# A minibinder against a YkoF family protein

The binder covers a patch of strands, loops and one helix face, where isoleucines, leucines and a tyrosine lie among exposed backbone groups. This surface belongs to a YkoF family thiamine/hydroxymethylpyrimidine-binding protein from an uncultured Trichococcus species.

Target sequence: MCAVEKMTSGQFSFIPIGSGDYMQEIRQVLEIIEKSGLENEVGLLSTTVKGKPEKVLKLISEIYEAMDGRCDFTLDVKLSNLCGCK

Starting binder, 92 residues: SITLLRLIVPNKDGAHMQGAFKKDKDGNIEEAIEFTGLSSEKEKLLTDLMDELREAFLADDEDEIFRIVDRFRKEHPQFKDYDFPVLMLPLN

Co-folded model of the target and the binder:
Amino acid sequence: MCAVEKMTSGQFSFIPIGSGDYMQEIRQVLEIIEKSGLENEVGLLSTTVKGKPEKVLKLISEIYEAMDGRCDFTLDVKLSNLCGCK
Amino acid sequence: SITLLRLIVPNKDGAHMQGAFKKDKDGNIEEAIEFTGLSSEKEKLLTDLMDELREAFLADDEDEIFRIVDRFRKEHPQFKDYDFPVLMLPLN
């Protein structure tokens, strides 16, 4: 697939700031990622997703928009268009 | 049982630590720690905290994890402006 169809990987680290319920906010972000249907894995310090570029980019905006009204946070994102074929 | 423990220790200026333990399917333990904007003294204290948390994580002792974090906060006022969110998977 990576030689024919463009794929993007994303690595997301969501850090809530000054919240009264940090675990609930992190759970909400993990649920958003799961509901996206994208291949994902919760890792040690971040969650990795893989999928079509438009879906990975849309997921970023969905996380930001969902959480912007709920808490202060930082969201670290690393994006790559390397498909792992090489 | 607990398969992932992640402790995040941020302040409002963006200085933080992320530390984690994860069990793979074979029962092996992976760990990582990452520091941003912290003094070496704070890095050492947080490293010691993660070392203490490792035993509670291996014992699946959620209550002990929270007790260790609470005690650390009381004993180290230099972290008064930091928060200590804890993520544990699987979620309850």

All structures and binding effects here are computed predictions, not measurements. Each mutant is made from, and compared with, the best design so far, initially the starting binder.

## Across the binder's sheet

Q: Is changing Gly19 to Ile and Leu91 to Glu a predicted gain, a loss or neutral for binding?

A: A loss. Binder Gly19, on the second strand, grazes target Leu45, and loop residue Leu91 rests against target Arg27. Glutamate could in principle pair with that arginine, but the mutant cannot be placed reliably, and neither change can be blamed alone.

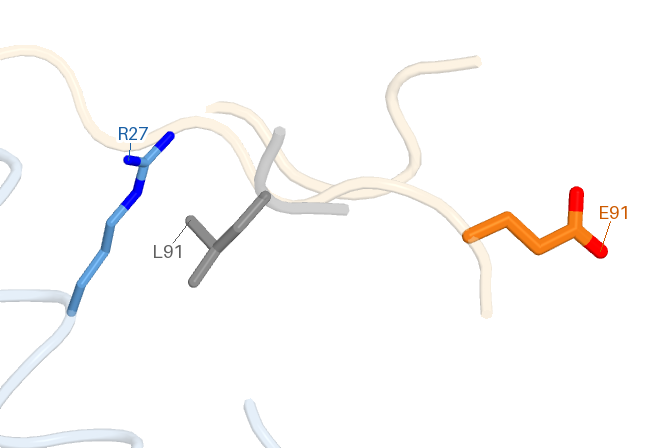
Leu91 to Glu beside target Arg27, with the mutant overlaid on the earlier pose, the old side chain gray, the new one orange and target residues blue. These views use one predicted model apiece and draw its polar contacts as dashes; the description keeps to bonds found in a majority of the models.

Q: Is predicted binding tighter or looser after changing Pro85 to Tyr?

A: Much tighter, making this the best design so far. On the fourth strand, proline touches target Tyr22. Tyrosine also reaches target Pro16 and hydrogen-bonds to the backbone of Pro16, Gly18 and Ser19. The backbone of binder Val86 replaces binder Asp83 in bonding to Tyr22. Fuller packing or release from proline's backbone constraint may explain the gain.

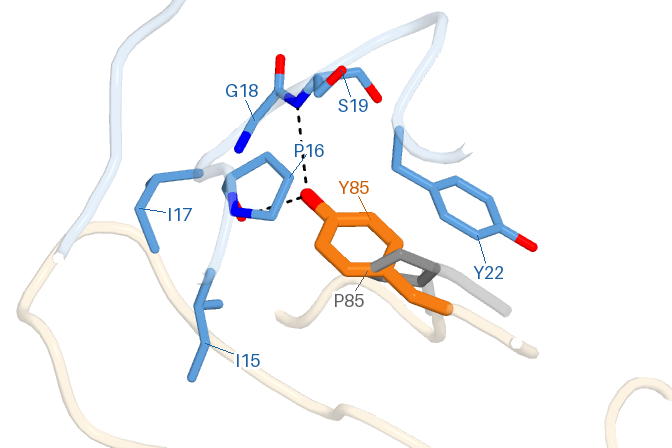
Pro85 to Tyr near target Pro16, Gly18, Ser19 and Tyr22.

Q: Does changing Ala32 to Trp hurt predicted binding?

A: Yes, severely. This third-strand alanine fits against target Leu44 and Leu45, whereas tryptophan finds no lasting contact. There is probably too little room for its rings.

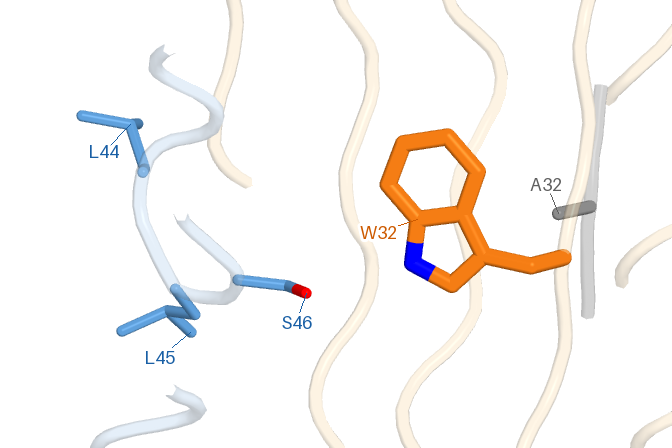
Ala32 to Trp beside target Leu44 and Leu45.

Q: Does the Ile8 to Trp mutant hold the target more tightly?

A: Seemingly not; its modelled grip loosens greatly. Both residues reach target Ile15 from the first strand, but binder His16 loses its contact with Ile15, and binder Arg6 picks up target Ser46. The added bulk may displace its neighbours.

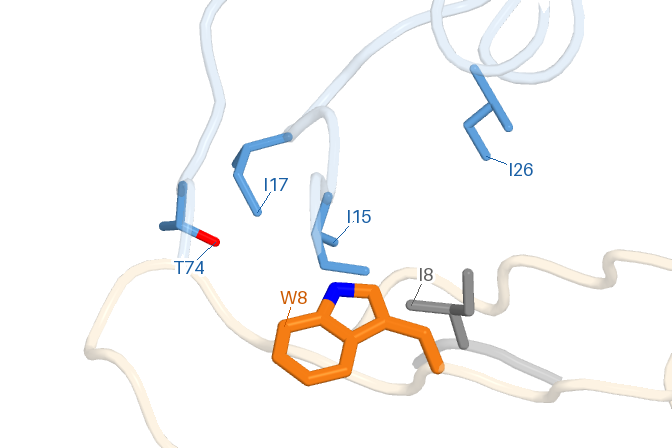
Ile8 to Trp among target Ile15, Ile17, Ile26 and Thr74.

Q: In brief, what is the predicted effect of changing Arg6 to Trp?

A: Strongly negative. This first-strand arginine hydrogen-bonds to the backbone of target Gly43 and Leu44 and lies against Leu45. Tryptophan only skims target Ile26, Leu44 and Leu45, and binder Pro10 and Tyr85 also lose contacts. Arginine's flexible reach and hydrogen-bond donors appear to suit this target loop.

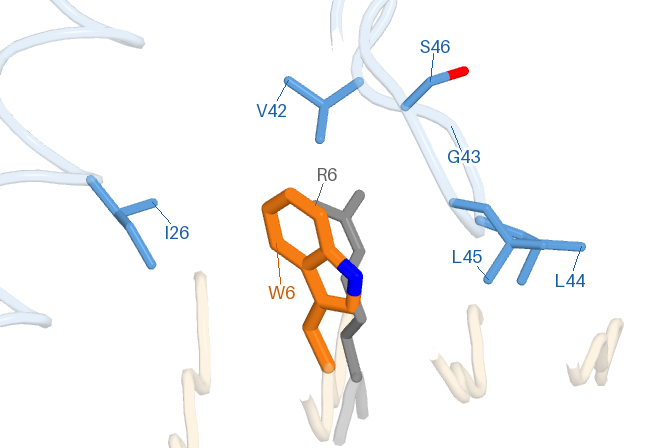
Arg6 to Trp near target Gly43, Leu44 and Leu45.

Q: Does Leu89 to His count as a gain, a loss or neutral for computed binding?

A: Neutral, and leucine stays. This fourth-strand position gives up target Val42, and binder Arg6 loses its loop contacts. New contacts may compensate, including a hydrogen bond from binder His16 to target Asp76.

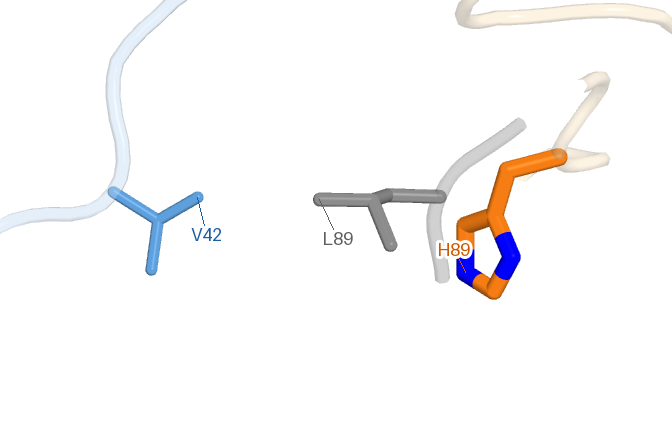
Leu89 to His beside target Val42.

Q: Should we expect tighter or looser binding after changing Pro10 to Ala and Gln18 to His?

A: Far looser, by prediction. First-strand Pro10 covers target Ile15 and Ile17, while second-strand Gln18 hydrogen-bonds to target Ser13 and touches Ile15. The mutant has no dependable bound arrangement, and the cost of each change is unknown.

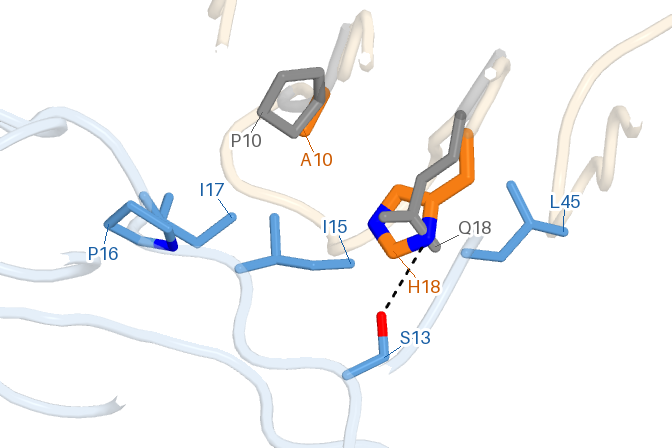
Pro10 to Ala and Gln18 to His near target Ser13, Ile15 and Ile17.

## Opposite target Pro16 and Tyr22

Q: Does changing Tyr85 to Arg hurt modelled binding?

A: Yes, badly. Tyrosine lies against target Pro16 and Tyr22, but with arginine the binder's placement becomes uncertain. A charged group may be poorly suited to those rings.

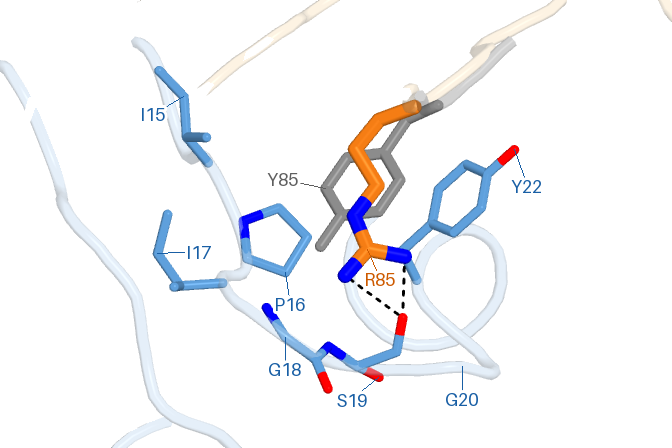
Tyr85 to Arg near target Pro16 and Tyr22.

Q: Does the Tyr85 to Ile mutant hold on more tightly?

A: Seemingly not; its predicted grip stays similar, and tyrosine is kept. Isoleucine still meets target Pro16 and Tyr22 but makes none of tyrosine's hydrogen bonds, suggesting that they are dispensable when a nonpolar side chain fits.

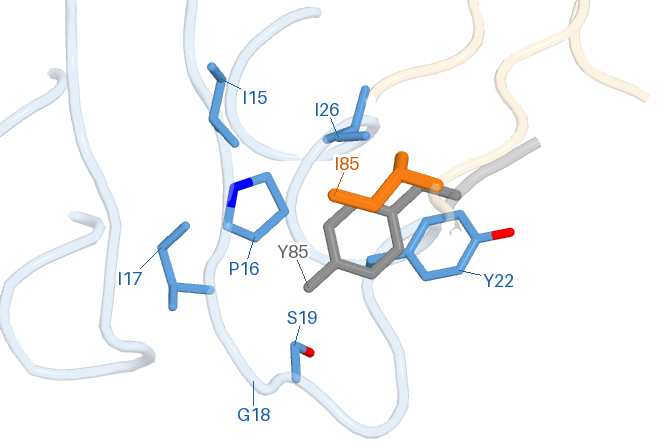
Tyr85 to Ile near target Pro16, Tyr22 and Ile26.

Q: What, briefly, is the computed effect of changing Lys12 to Leu and Tyr85 to Phe?

A: Strongly negative. Binder loop position 12 grazes target Ile17 either way. Phenylalanine keeps the contacts with target Pro16 and Tyr22 and drops the hydrogen bonds, just as isoleucine does. The contacts do not explain the decline, and either change could be responsible.

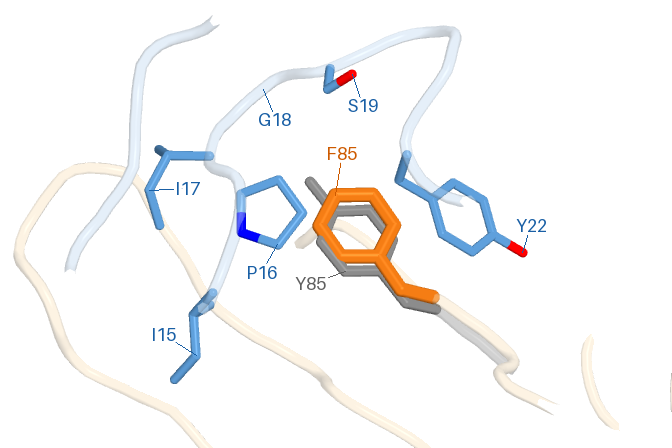
Tyr85 to Phe beside target Pro16 and Tyr22.

Q: Is changing Glu31 to Asp and Tyr85 to Leu a predicted gain, a loss or neutral?

A: A gain, and both changes join the best design so far. Third-strand position 31 only brushes target Leu44, before and after. Leucine keeps target Pro16 and Tyr22 without hydrogen bonds, while binder Leu91 leaves target Arg27 and replaces binder Leu89 at target Val42. Leucine's shape may suit the site, but its share of the gain is not isolated.

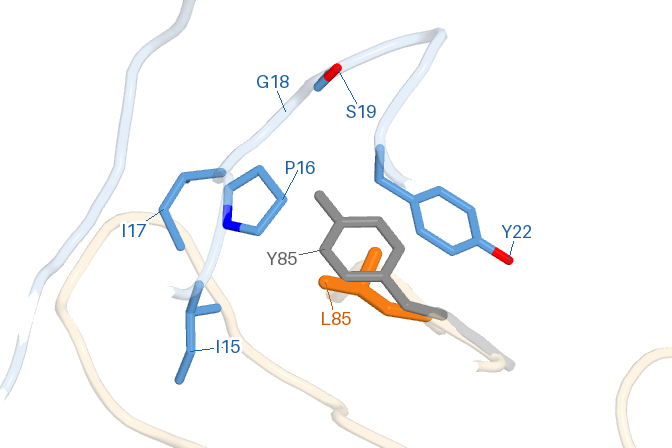
Tyr85 to Leu beside target Pro16 and Tyr22.

## The binder's tail and its first and fourth strands

Q: Is modelled binding tighter or looser after changing Asn92 to Gln?

A: Neither, really, so asparagine stays. This terminal residue has no persistent target contact, and the longer glutamine only just reaches target Arg27, probably too lightly to matter.

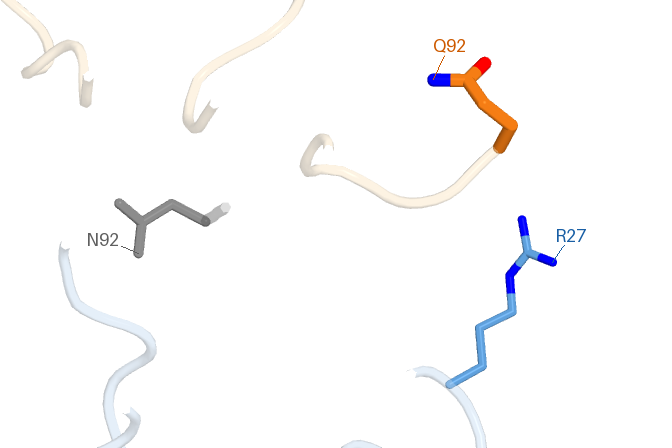
Asn92 to Gln near target Arg27, with the earlier binder overlaid on the new pose.

Q: Does changing Ile8 to Met hurt predicted binding?

A: No, it helps, and this becomes the best design so far. Methionine keeps the contact with target Ile15. Binder Gln18 now touches target Leu45 and hydrogen-bonds to its backbone, and binder Leu89 takes target Val42 back from Leu91. A flexible, unbranched side chain may let the sheet settle more closely.

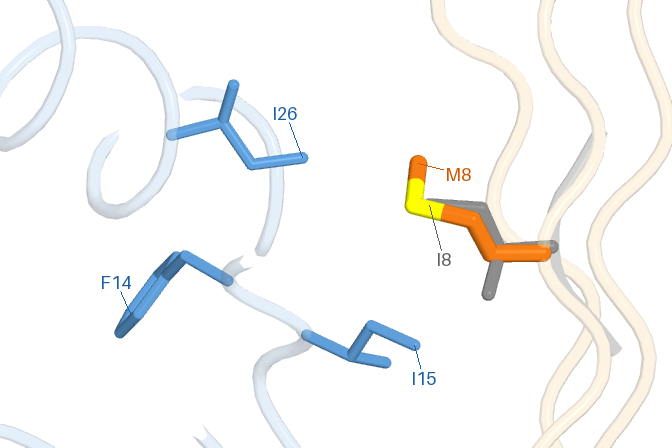
Ile8 to Met near target Phe14, Ile15 and Ile26.

Q: Does the Leu4 to Gln mutant hold the target more tightly?

A: Seemingly not; its computed grip loosens sharply. This first-strand leucine lightly touches target Val42, Gly43 and Leu44. Glutamine adds a hydrogen bond to the Gly43 backbone, but binder Gln18 stops packing against target Leu45. The new bond may not repay the cost of taking a polar group out of water.

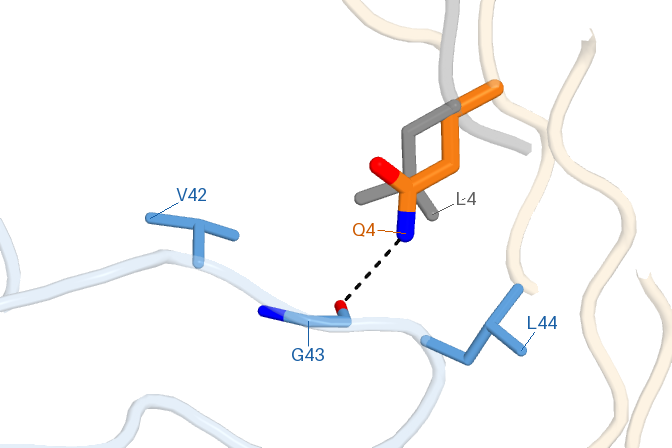
Leu4 to Gln beside target Val42, Gly43 and Leu44.

Q: What is the predicted effect of changing Leu87 to Trp?

A: Negative. This fourth-strand position trades target Met23 for Ile26, Leu30 and Val42, while binder Gln18 loses its bond to the backbone of target Leu45. The large rings may gain their contacts by shifting the sheet.

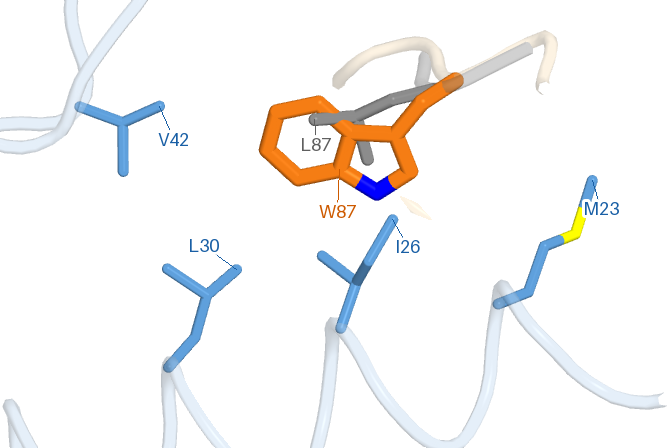
Leu87 to Trp among target Met23, Ile26, Leu30 and Val42.

Q: Is Met8 to Val a gain, a loss or neutral for modelled binding?

A: A large loss. Valine still touches target Ile15, but the bond from binder Gln18 to the backbone of target Leu45 disappears. Valine may be too short here and tryptophan too bulky, with methionine fitting better than isoleucine.

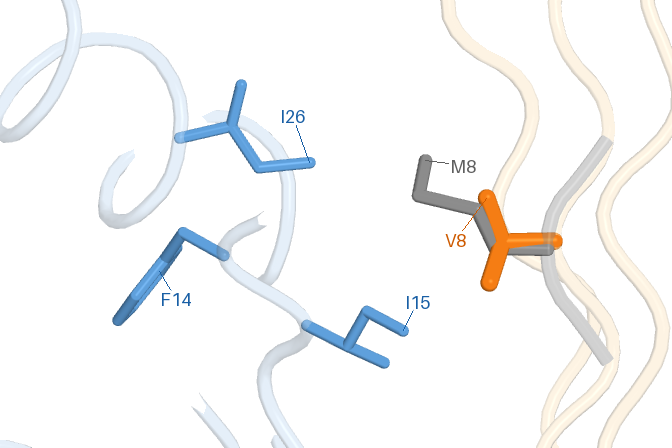
Met8 to Val near target Phe14, Ile15 and Ile26.

## The whole interface

The best design overall combines Ile8 to Met, Glu31 to Asp and Pro85 to Leu, and is predicted to bind far better than the starting binder.

Final sequence: SITLLRLMVPNKDGAHMQGAFKKDKDGNIEDAIEFTGLSSEKEKLLTDLMDELREAFLADDEDEIFRIVDRFRKEHPQFKDYDFLVLMLPLN

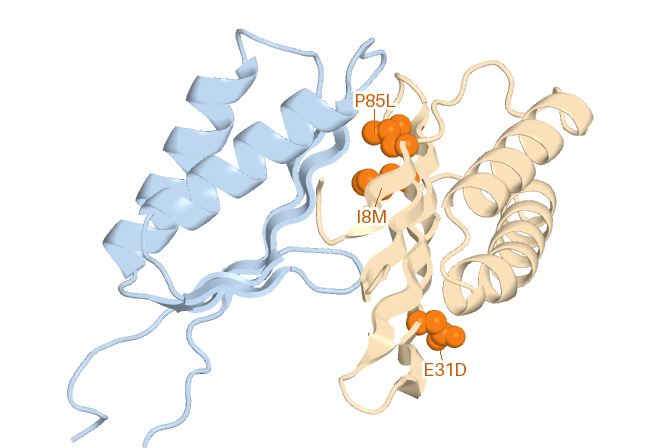
The final complex, with the target pale blue, the binder pale orange and the changed side chains as orange spheres.

The predictions favor medium-sized nonpolar side chains on the binder: methionine at 8 against target Ile15, leucine at 85 against target Pro16 and Tyr22 (tyrosine and isoleucine also serve), and leucines at 4 and 87. They favor a small residue at 32, facing target Leu44 and Leu45.

Around this packing, they favor keeping binder Arg6 beside the backbone of target Gly43 and Leu44, along with binder Pro10 and Gln18, which are tested only as a pair. Binder Lys22 adds a modelled salt bridge to target Glu41, though its importance is untested.

The changes to avoid, by these predictions, are tryptophan at 6, 8, 32 or 87, valine at 8, glutamine at 4 and arginine at 85.